Researcher: The target is the DUF4440 domain-containing protein from Necator americanus, and the binder is a nanobody. Residues are numbered sequentially along each chain shown.

Target sequence: MGSSPEAKSILAPLILEMKESLEEGNIDKIAAFYDPDAVFIEIGKSGVWGKEIKPKLMEWDQRLGKTTYKPTEEKYEMAGDYIIITMNVDVKSEKMGDIKMKITQIWRKSNNTYLIMHDEFAVL

Starting nanobody, our first reference: EVQLVESGGGLVQAGGSLRLSCAASGSTFGILVMGWYRQAPGKQRVVVASIFLDGETNYSNSVKGRFTISRDNAKNTVYLQMNSLKPEDTAVYYCWLYRRRSGYYWGQGTQVTVSS

Co-folded model of the target and the binder:
């Protein structure tokens, strides 16, 4: 089972901060994790990029209301300046109840941190 | 800012042990992970071990079972107990941490040399 300890050590704290920002509903903090040229994809349903990501995050925040997020089964890979994470996320949503998502993100090293270049998910 | 001070490096014979320590000072609120990486001459740095705020530990395969990372949260200090040392463990060992919303910080490093 190939999960990179180095990638996990680097990225897991950022995943935690993103989880916290999502649970706060703080759209500006959530959006700050994305590279300006990032893509945001709901598999089979929609895709937006760049400046369109923040409005899409607002749409989801409004649909879900208050939330808690529980990532599970995180698998990390490292390829040069990129870290790929695949995970399942259990979301408890005030407005939509219990939701399961499968998420794949590609993060790229940028100015002594990492930013999301590619964020795709499926509601299961 | 965060300042990191490593100690405990030195020269040791193969099969021996060393214990590294690293104390964080300055703006230490929000430290989410502390750890160690190492860099041998001409090689890329690699993460050796890390310990998260909740106590979860993470090790590279090359040191698992031989090295133990621990943390004293009250002192913002991380330790690396290195047992069964091999010449391949020779490197400069750097303490590092990630601080919430502030990013990654590194120490100046301590030399570990393992002779055969």
């Amino acid at each position: 089972m190939g999960s990179s300890p180095e990638a996990k050590s680097i990225l897991a704290p950022l995943i935690l901060e993103m989880k916290e920002s999502l649970e706060e509903g703080n759209i500006d903090k959530i959006a700050a994790f994305y590279d300006p040229d990032a893509v945001f994809i709901e598999i089979g349903k929609s895709g937006v990029w760049g400046k369109e990501i923040k409005p899409k995050l607002m749409e989801w925040d409004q649909r879900l209301g208050k939330t808690t997020y529980k990532p599970t089964e995180e698998k990390y890979e490292m390829a040069g300046d990129y870290i790929i994470i695949t995970m399942n996320v259990d979301v408890k949503s005030e407005k939509m109840g219990d939701i399961k998502m499968k998420i794949t993100q590609i993060w790229r090293k940028s100015n002594n941190t990492y930013l999301i270049m590619h964020d795709e998910f499926a509601v299961l | 800012e965060v300042q990191l001070v490593e100690s405990g490096g030195g020269l040791v014979q193969a099969g021996g042990s060393l214990r590294l320590s690293c104390a964080a000072s300055g703006s230490t609120f929000g430290i989410l992970v502390m750890g160690w990486y190492r860099q041998a001459p001409g090689k890329q740095r690699v993460v050796v071990a890390s310990i998260f705020l909740d106590g979860e530990t993470n090790y590279s395969n090359s040191v698992k079972g031989r090295f133990t990372i621990s943390r004293d949260n009250a002192k913002n200090t991380v330790y690396l107990q290195m047992n069964s040392l091999k010449p391949e463990d020779t490197a400069v060992y750097y303490c590092w941490l990630y601080r919430r919303r502030s990013g990654y910080y590194w120490g100046q490093g301590t030399q570990v040399t393992v002779s055969s």

Every structure here, and every change in binding, comes from computation; none of it has been measured.

Round one combines three mutations: Val33Lys in CDR1, Phe52Trp in CDR2 and Arg100Asp in CDR3. In the reference, Val33 packs against the target's Pro13, Phe52 lies on Lys8 and Ala12, and Arg100 forms a salt bridge with Glu20 while also packing on Glu17. Is this variant an improvement over the reference for binding the target?

Modeller: No, it's a large step backward by prediction. The model can't settle on a trustworthy placement for the variant, so its new contacts can't be read. One plausible reason is charge: Asp100 would bring a negative group towards Glu17 and Glu20, where a positive one sat before. The three mutations came together, so none can be blamed alone. The reference stays as it was.

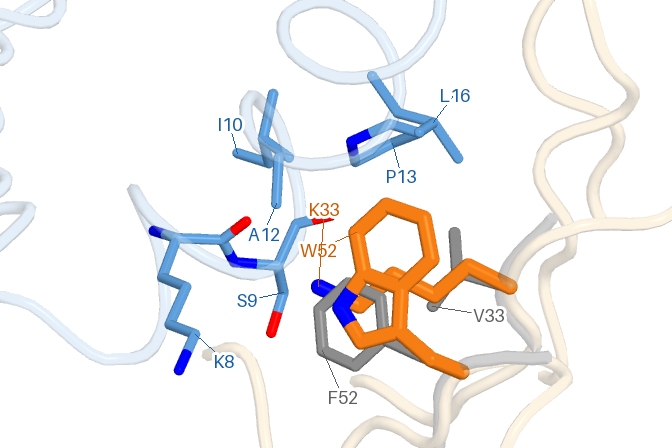
Close-up of Val33Lys and Phe52Trp, laid onto the earlier design's pose, with the old side chains gray, the new ones orange and target residues including Lys8, Ala12 and Pro13 blue. Dashes in these pictures mark polar contacts in a single prediction; the text goes by what most predictions agree on, which may be fewer bonds.

Researcher: Next come Leu32Thr in CDR1, Phe52Leu in CDR2 and Arg101Ile in CDR3. Leu32 packs on the target's Pro13, Leu16 and Glu17. Phe52 covers Lys8 and Ala12. Arg101 has a backbone hydrogen bond to Glu17 and another hydrogen bond to Ser21, and it packs on Lys29 even though both are positively charged. I'd appreciate your view: does this combination make the binder stick better to the target?

Modeller: No, it is predicted to make binding much worse. Again there is no reliable placement to read contacts from. Thr32 is smaller and more polar than leucine, so it probably offers less to Pro13 and Leu16, but the other two mutations could share the blame.

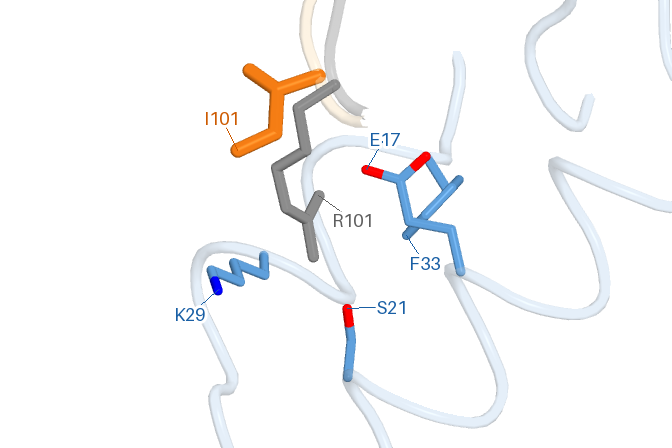
Close-up of Arg101Ile, with the target's Glu17, Ser21, Lys29 and Phe33.

Researcher: Back to the same reference, now with Leu32His and Phe52Leu. So CDR1 trades its greasy contact with Pro13, Leu16 and Glu17 for an imidazole, and CDR2 swaps the ring over Lys8 and Ala12 for a smaller aliphatic chain. True or false: this variant binds the target less tightly than the reference does?

Modeller: True, it is predicted to bind far less tightly. The modelled complex is too uncertain to say where His32 or Leu52 ends up. Histidine is more polar than leucine, which may suit Pro13 and Leu16 poorly. That is an inference, since Phe52Leu changed at the same time.

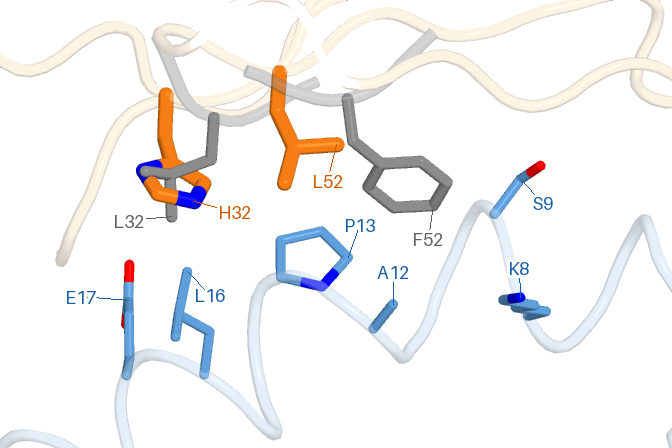
Close-up of Leu32His and Phe52Leu, with target residues including Lys8, Ala12, Pro13, Leu16 and Glu17.

Researcher: This round pairs Glu56Pro in CDR2 with Tyr104Lys in CDR3. Glu56 makes a salt bridge with the target's Lys8. Tyr104 packs on Ile10 and Asn112, and its side chain hydrogen-bonds to the backbone of Ile10. With both mutations, is binding to the target tightened or loosened?

Modeller: Loosened, and by a wide margin, if the prediction holds. No dependable pose emerges, so the replacements' contacts are unknown. Proline carries no charge to answer Lys8, which is a likely part of the loss. Lys104 may contribute too, and the pair can't be separated.

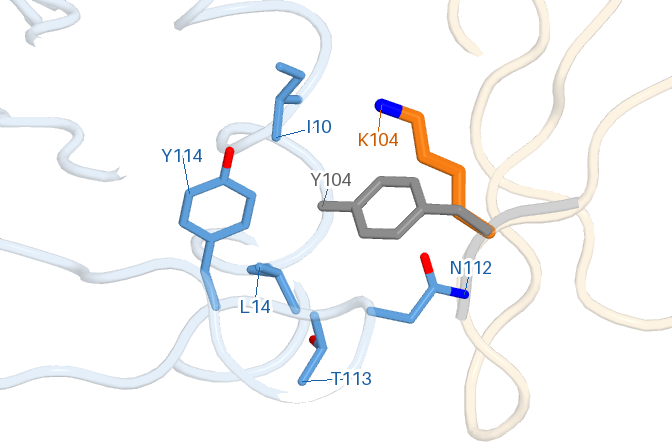
Close-up of Tyr104Lys, laid onto the earlier design's pose, with target residues including Ile10, Asn112 and Thr113.

Researcher: What about two isoleucines, Phe52Ile and Tyr104Ile? Phe52 touches Lys8 and Ala12 through CDR2, while Tyr104 in CDR3 packs on Ile10 and Asn112 and hydrogen-bonds to Ile10's backbone. Does this make the binder stickier to the target?

Modeller: No, much less sticky by prediction, and the model is unsure how the variant would sit. Isoleucine is greasy but has no aromatic ring, so at position 104 it probably can't spread over Ile10 and Asn112 as tyrosine did. Phe52Ile may matter as well.

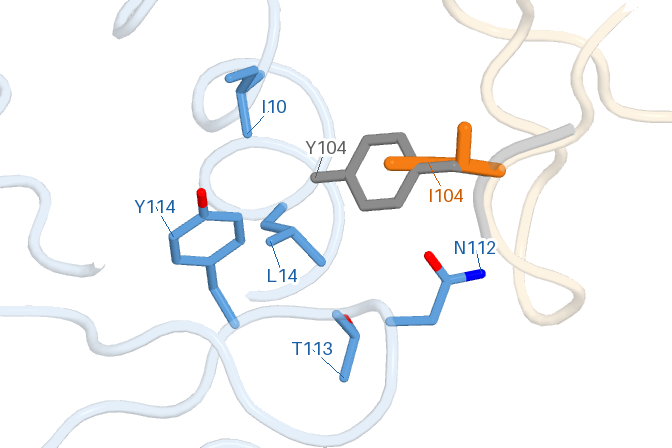
Close-up of Tyr104Ile, laid onto the earlier design's pose, with target residues including Ile10, Asn112 and Thr113.

Researcher: Now two neighbours in CDR3, Tyr98Val and Arg100Asn. Tyr98 packs on the target's Pro13, Leu14 and Glu17 and hydrogen-bonds to Glu17. Arg100 packs on Glu17 and pairs with Glu20. Is the variant an improvement over the reference for binding the target?

Modeller: No, a large step backward is predicted. This time the binder is modelled in a different pose: Val98 only grazes Met117 and His118, and Asn100 packs on Tyr82. The old contacts with Glu17 and Glu20 are gone from both positions. Valine lacks tyrosine's ring and hydroxyl, and asparagine lacks arginine's charge, so together they may no longer hold the original site.

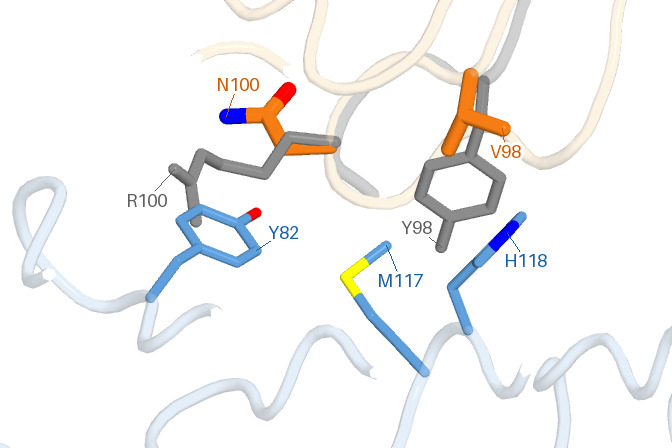
Close-up of Tyr98Val and Arg100Asn, with the old binder laid onto the new pose and the target's Tyr82, Met117 and His118.

Researcher: Next, Leu32Met and Arg100Phe. Methionine keeps CDR1 greasy opposite Pro13, Leu16 and Glu17. Phenylalanine replaces the arginine that packs on Glu17 and forms the salt bridge with Glu20. In your view, does this make the binder stick better to the target?

Modeller: No, the prediction is that binding gets much worse, with no placement firm enough to describe. Phe100 has no charge to offer Glu20, so losing the salt bridge is a reasonable suspect. Leu32Met looks like a milder swap, but it was not tested separately.

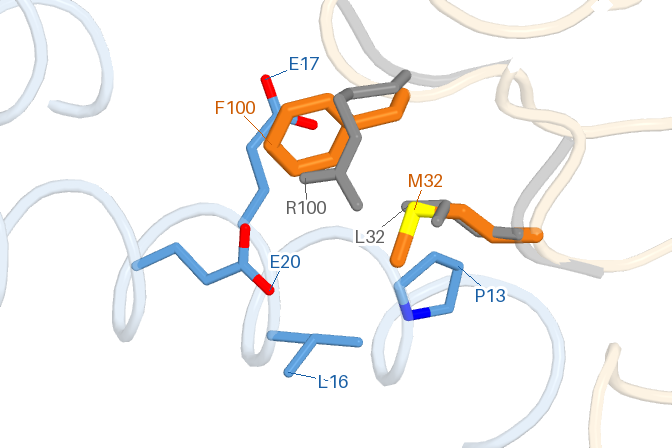
Close-up of Leu32Met and Arg100Phe, with the target's Pro13, Leu16, Glu17 and Glu20.

Researcher: Three mutations again: Phe52Ala, Glu56Gln and Arg101Gln. Phe52 packs on Lys8 and Ala12, and Glu56 pairs with Lys8. Arg101 has its backbone hydrogen bond to Glu17, its hydrogen bond to Ser21 and its crowded contact with Lys29. True or false: this variant binds the target less tightly than the reference does?

Modeller: True, far less tightly according to the prediction, and the contacts of the new residues can't be read with any confidence. Glutamine is close to glutamate in size but uncharged, so the salt bridge with Lys8 can't survive. That may explain part of the drop, with the rest open.

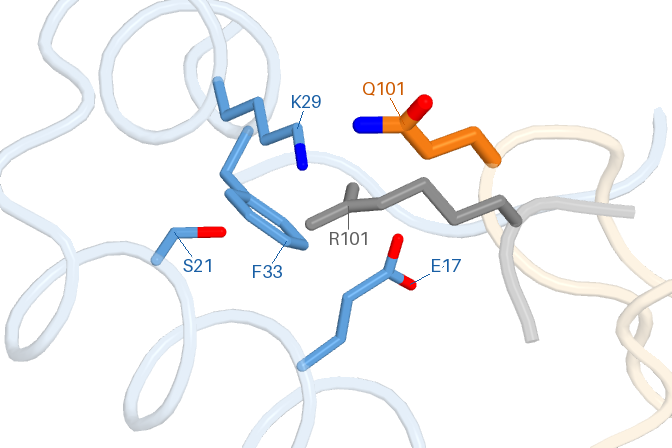
Close-up of Arg101Gln, with the target's Glu17, Ser21, Lys29 and Phe33.

Researcher: This one joins Val33Ala in CDR1, where valine packs on Pro13, to Tyr98Trp in CDR3, where tyrosine packs on Pro13, Leu14 and Glu17 and hydrogen-bonds to Glu17. Is binding tightened or loosened?

Modeller: Loosened, and heavily, as far as the prediction can tell. The variant's pose is not reliable. Tryptophan keeps an aromatic surface but is bulkier than tyrosine, so it may not fit the same space beside Pro13 and Leu14. Val33Ala can't be ruled out as a contributor.

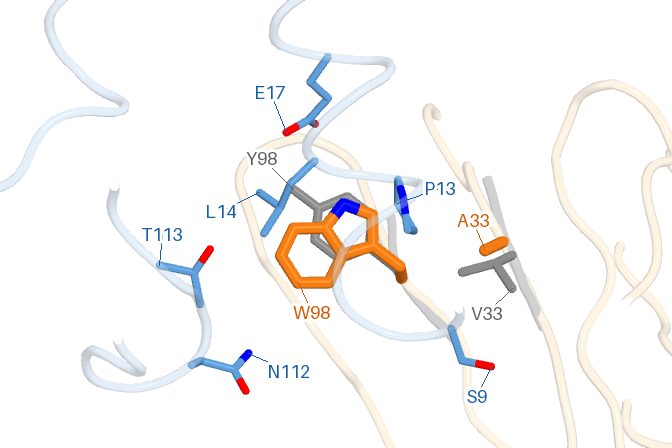
Close-up of Tyr98Trp and Val33Ala, with target residues including Pro13, Leu14 and Glu17.

Researcher: Take Leu32Val with Tyr98Glu. The leucine touches Pro13, Leu16 and Glu17, and the tyrosine sits on Pro13, Leu14 and Glu17 with a hydrogen bond to the last of these. Does this make the binder stickier to the target?

Modeller: No, it is predicted to be much less sticky, and the model gives no clear picture of the new contacts. Glu98 would place a negative charge near the target's own Glu17, so repulsion is a likely cost. The shorter Val32 may add to it.

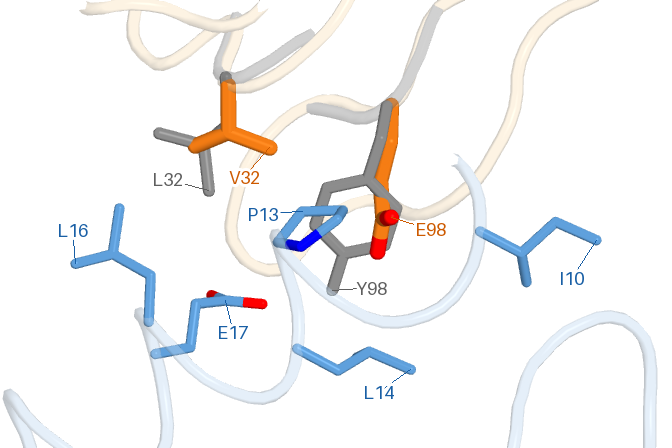
Close-up of Tyr98Glu and Leu32Val, laid onto the earlier design's pose, with target residues including Pro13, Leu14, Leu16 and Glu17.

Researcher: Tyr98Glu appears again, this time with Ser50Asp in CDR2. Ser50 hydrogen-bonds to the target's Ser9, and Tyr98 has the contacts you know: Pro13, Leu14 and Glu17. Is the variant an improvement over the reference for binding the target?

Modeller: No, a large step backward once more in the prediction, and again without a trustworthy pose. The clash of like charges between Glu98 and Glu17 remains the simplest explanation. Asp50 also changes size and charge beside Ser9, and its share is unknown.

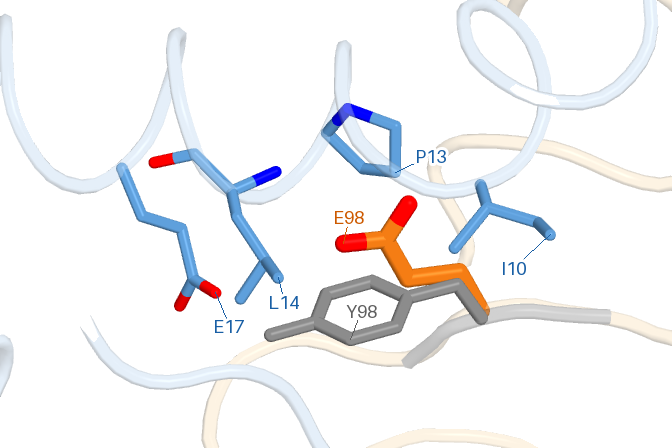
Close-up of Tyr98Glu, laid onto the earlier design's pose, with the target's Ile10, Pro13, Leu14 and Glu17.

Researcher: Now Leu32His, Tyr98Trp and Tyr104Ile together. That alters the leucine on Pro13, Leu16 and Glu17, the tyrosine on Pro13, Leu14 and Glu17, and the tyrosine that packs on Ile10 and Asn112 and hydrogen-bonds to Ile10's backbone. Would you expect this to make the binder stick better to the target?

Modeller: No, binding is predicted to become much worse, with the variant's placement left unresolved. Three contact positions change at once, so the result can't be divided among them. Losing the ring at 104 is one probable cost.

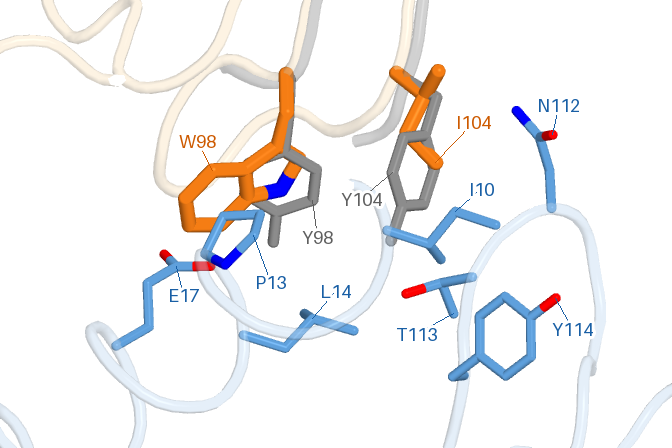
Close-up of Tyr98Trp and Tyr104Ile, laid onto the earlier design's pose, with target residues including Ile10, Pro13, Leu14, Glu17 and Asn112.

Researcher: Two CDR3 mutations next: Trp96Phe and Arg101Ile. Trp96 packs on the target's Ser9. Arg101 contributes the backbone hydrogen bond to Glu17, the hydrogen bond to Ser21 and the packing on Lys29. True or false: the variant binds the target less tightly than the reference does?

Modeller: True, it is predicted to bind far less tightly. Here the contacts can be followed. Phe96 makes no lasting contact with the target, while Ile101 keeps the backbone hydrogen bond to Glu17 but loses Ser21 and Lys29. Phenylalanine is smaller than tryptophan, which may be why it falls short of Ser9. These contacts don't fully account for so large a drop.

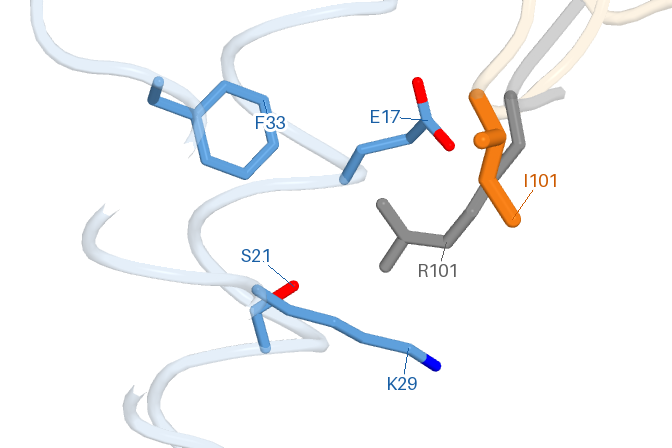
Close-up of Arg101Ile, with the target's Glu17, Ser21, Lys29 and Phe33.

Researcher: This round has Val33Ala, Phe52Leu and Arg101Gly. Val33 packs on Pro13, Phe52 on Lys8 and Ala12, and Arg101 is the residue with the backbone bond to Glu17, the link to Ser21 and the positive charge close to Lys29. Is binding tightened or loosened?

Modeller: Tightened, by the look of the prediction, and plainly so. Ala33 still packs on Pro13, Leu52 rests on Ala12 and Pro13, and Gly101 keeps the backbone hydrogen bond to Glu17. Elsewhere, Ser50 now packs on Ser9, Asn58 on Lys8, and Tyr104 gains backbone hydrogen bonding with Asn112, while Leu32 loses Pro13. Removing the like charge near Lys29 may help, though the three mutations can't be separated. All three carry forward into the new reference.

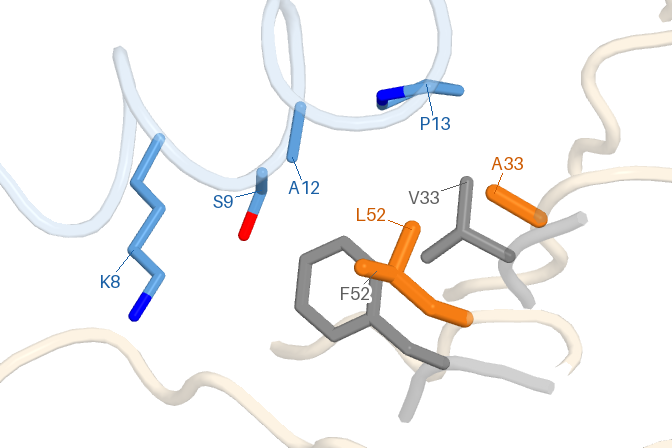
Close-up of Phe52Leu and Val33Ala, with the target's Lys8, Ser9, Ala12 and Pro13.

Researcher: From that new reference, consider Ser50Thr, Leu52Phe and Tyr104Leu. Ser50 hydrogen-bonds to and packs on Ser9, and Leu52 sits on Ala12 and Pro13. Tyr104 packs on Ile10 and Thr113, hydrogen-bonds through its side chain to Ile10's backbone, and bonds through its own backbone to Asn112. Does this make the binder stickier to the target?

Modeller: No, much less sticky by prediction, and the pose becomes unreliable. Leu104 is greasy but not aromatic, and losing the flat ring beside Ile10 and Thr113 is a likely cause. Leu52Phe restores the starting residue, so it seems a weaker suspect, though it isn't cleared. The reference is unchanged.

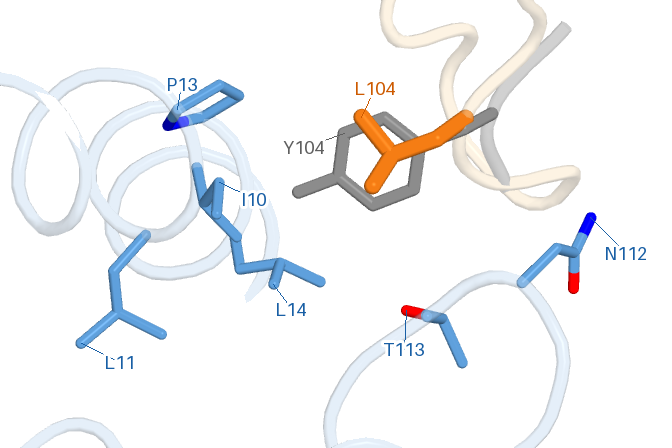
Close-up of Tyr104Leu, with target residues including Ile10, Leu14, Asn112 and Thr113.

Researcher: Three more in CDR3: Tyr98Gly, Arg100Lys and Gly103Ser. Tyr98 has its packing on Pro13, Leu14 and Glu17 plus the hydrogen bond to Glu17. Arg100 packs on Glu17 and pairs with Glu20. Gly103 just brushes Asn112. Is this an improvement over the reference for binding the target?

Modeller: No, the prediction is a large step backward, with no settled pose. Lysine keeps the positive charge at 100, whereas glycine leaves no side chain at 98 to cover Pro13 and Leu14. That makes Tyr98Gly the likelier culprit, without proving it.

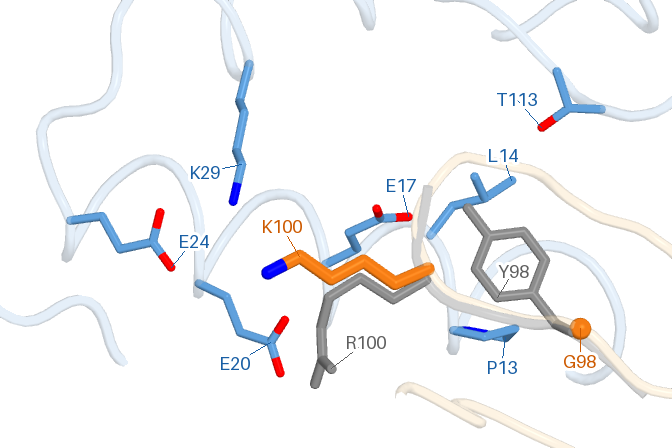
Close-up of Arg100Lys and Tyr98Gly, laid onto the earlier design's pose, with target residues including Pro13, Leu14, Glu17 and Glu20.

Researcher: Then Gly101Arg, Ser102Ala and Tyr104Phe. Gly101 holds Glu17 through its backbone, and Ser102 has only a glancing contact with Asn112. Tyr104 packs on Ile10 and Thr113, with a side-chain hydrogen bond to Ile10's backbone and backbone bonds to Asn112. Does the set make the binder stick better to the target?

Modeller: No, binding is predicted to stay roughly where it was, so the reference is kept. Arg101 retains the backbone bond to Glu17 but puts a positive charge near Lys29 again. Ala102 gains a backbone hydrogen bond to Asn112. Phe104 packs on Ile10 and Pro13 and keeps its backbone bonds to Asn112, though without a hydroxyl it loses the side-chain bond to Ile10. Gains and losses may simply offset.

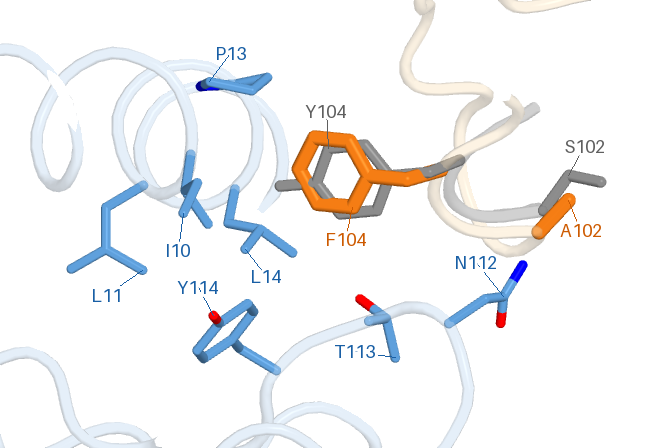
Close-up of Tyr104Phe and Ser102Ala, with target residues including Ile10, Pro13, Asn112 and Thr113.

Researcher: Tyr104Phe again, now with Leu53Ile in CDR2 and with Gly101 and Ser102 left alone. Leu53 has no lasting contact with the target, and Tyr104 has the same contacts as in the previous round. True or false: this variant binds the target less tightly than the reference does?

Modeller: False; it is predicted to bind more tightly, a plain gain. Phe104 packs on Ile10, Leu14, Asn112 and Thr113 and keeps the backbone bonds to Asn112, while Ile53 only skims Leu16. A non-polar ring probably suits Ile10 and Leu14, enough to make up for the lost hydroxyl. Leu53Ile may still contribute. Both mutations join the reference.

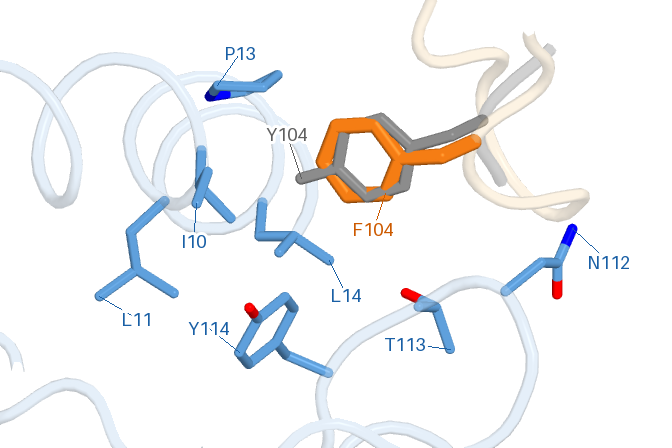
Close-up of Tyr104Phe, with target residues including Ile10, Leu14, Asn112 and Thr113.

Researcher: Which design is the best overall, then?

Modeller: This last one. It carries Val33Ala, Phe52Leu, Leu53Ile, Arg101Gly and Tyr104Phe, and it is predicted to bind far better than the starting nanobody.

Best design: EVQLVESGGGLVQAGGSLRLSCAASGSTFGILAMGWYRQAPGKQRVVVASILIDGETNYSNSVKGRFTISRDNAKNTVYLQMNSLKPEDTAVYYCWLYRRGSGFYWGQGTQVTVSS

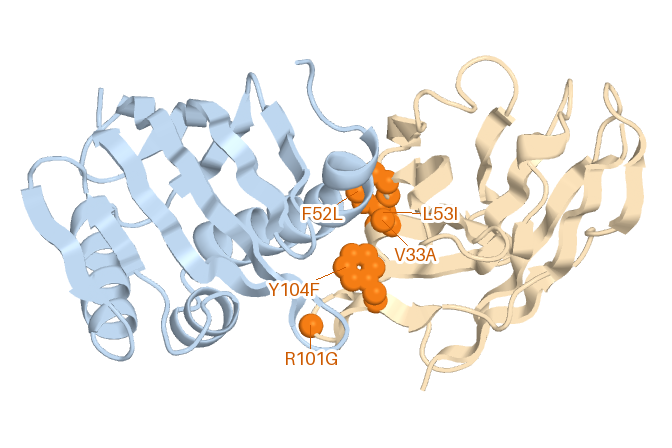
The whole final complex, with the target pale blue, the binder pale orange and the side chains that differ from the start shown as orange spheres.

Researcher: What does this target want from a binder?

Modeller: The predictions favor a binder that covers the helical stretch from Pro5 to Glu20 and reaches across to Asn112 and Thr113.

In CDR3, position 104 wants an aromatic ring against Ile10. Tyrosine and phenylalanine both appear in good designs, while every variant with lysine, isoleucine or leucine there fell sharply. Tyrosine at 98 is worth keeping: valine, tryptophan, glutamate and glycine all came with large losses, and an acid beside Glu17 looks especially unwise. Arginine at 100 suits Glu17 and Glu20. Its replacements all sat in failing combinations, even lysine, so charge alone may not be enough. Trp96 is also best left in place, on the evidence of one paired test.

Position 101 matters mainly for its backbone bond to Glu17. Glycine serves well there, and a long positive side chain near Lys29 seems unnecessary.

In CDR2, keep an acid at 56 for Lys8 and a small serine at 50 for Ser9. Asn58 bonds to Pro5 and Ser9 but was never varied. Leucine at 52 works in the best design, though it also appeared in failures, so its setting matters. In CDR1, a small alanine at 33 is accepted against Pro13, and leucine at 32 is the safe choice, since every variant that changed it lost heavily.

Most of these mutations were tested in company, so treat each as a well-supported suspicion rather than a settled rule.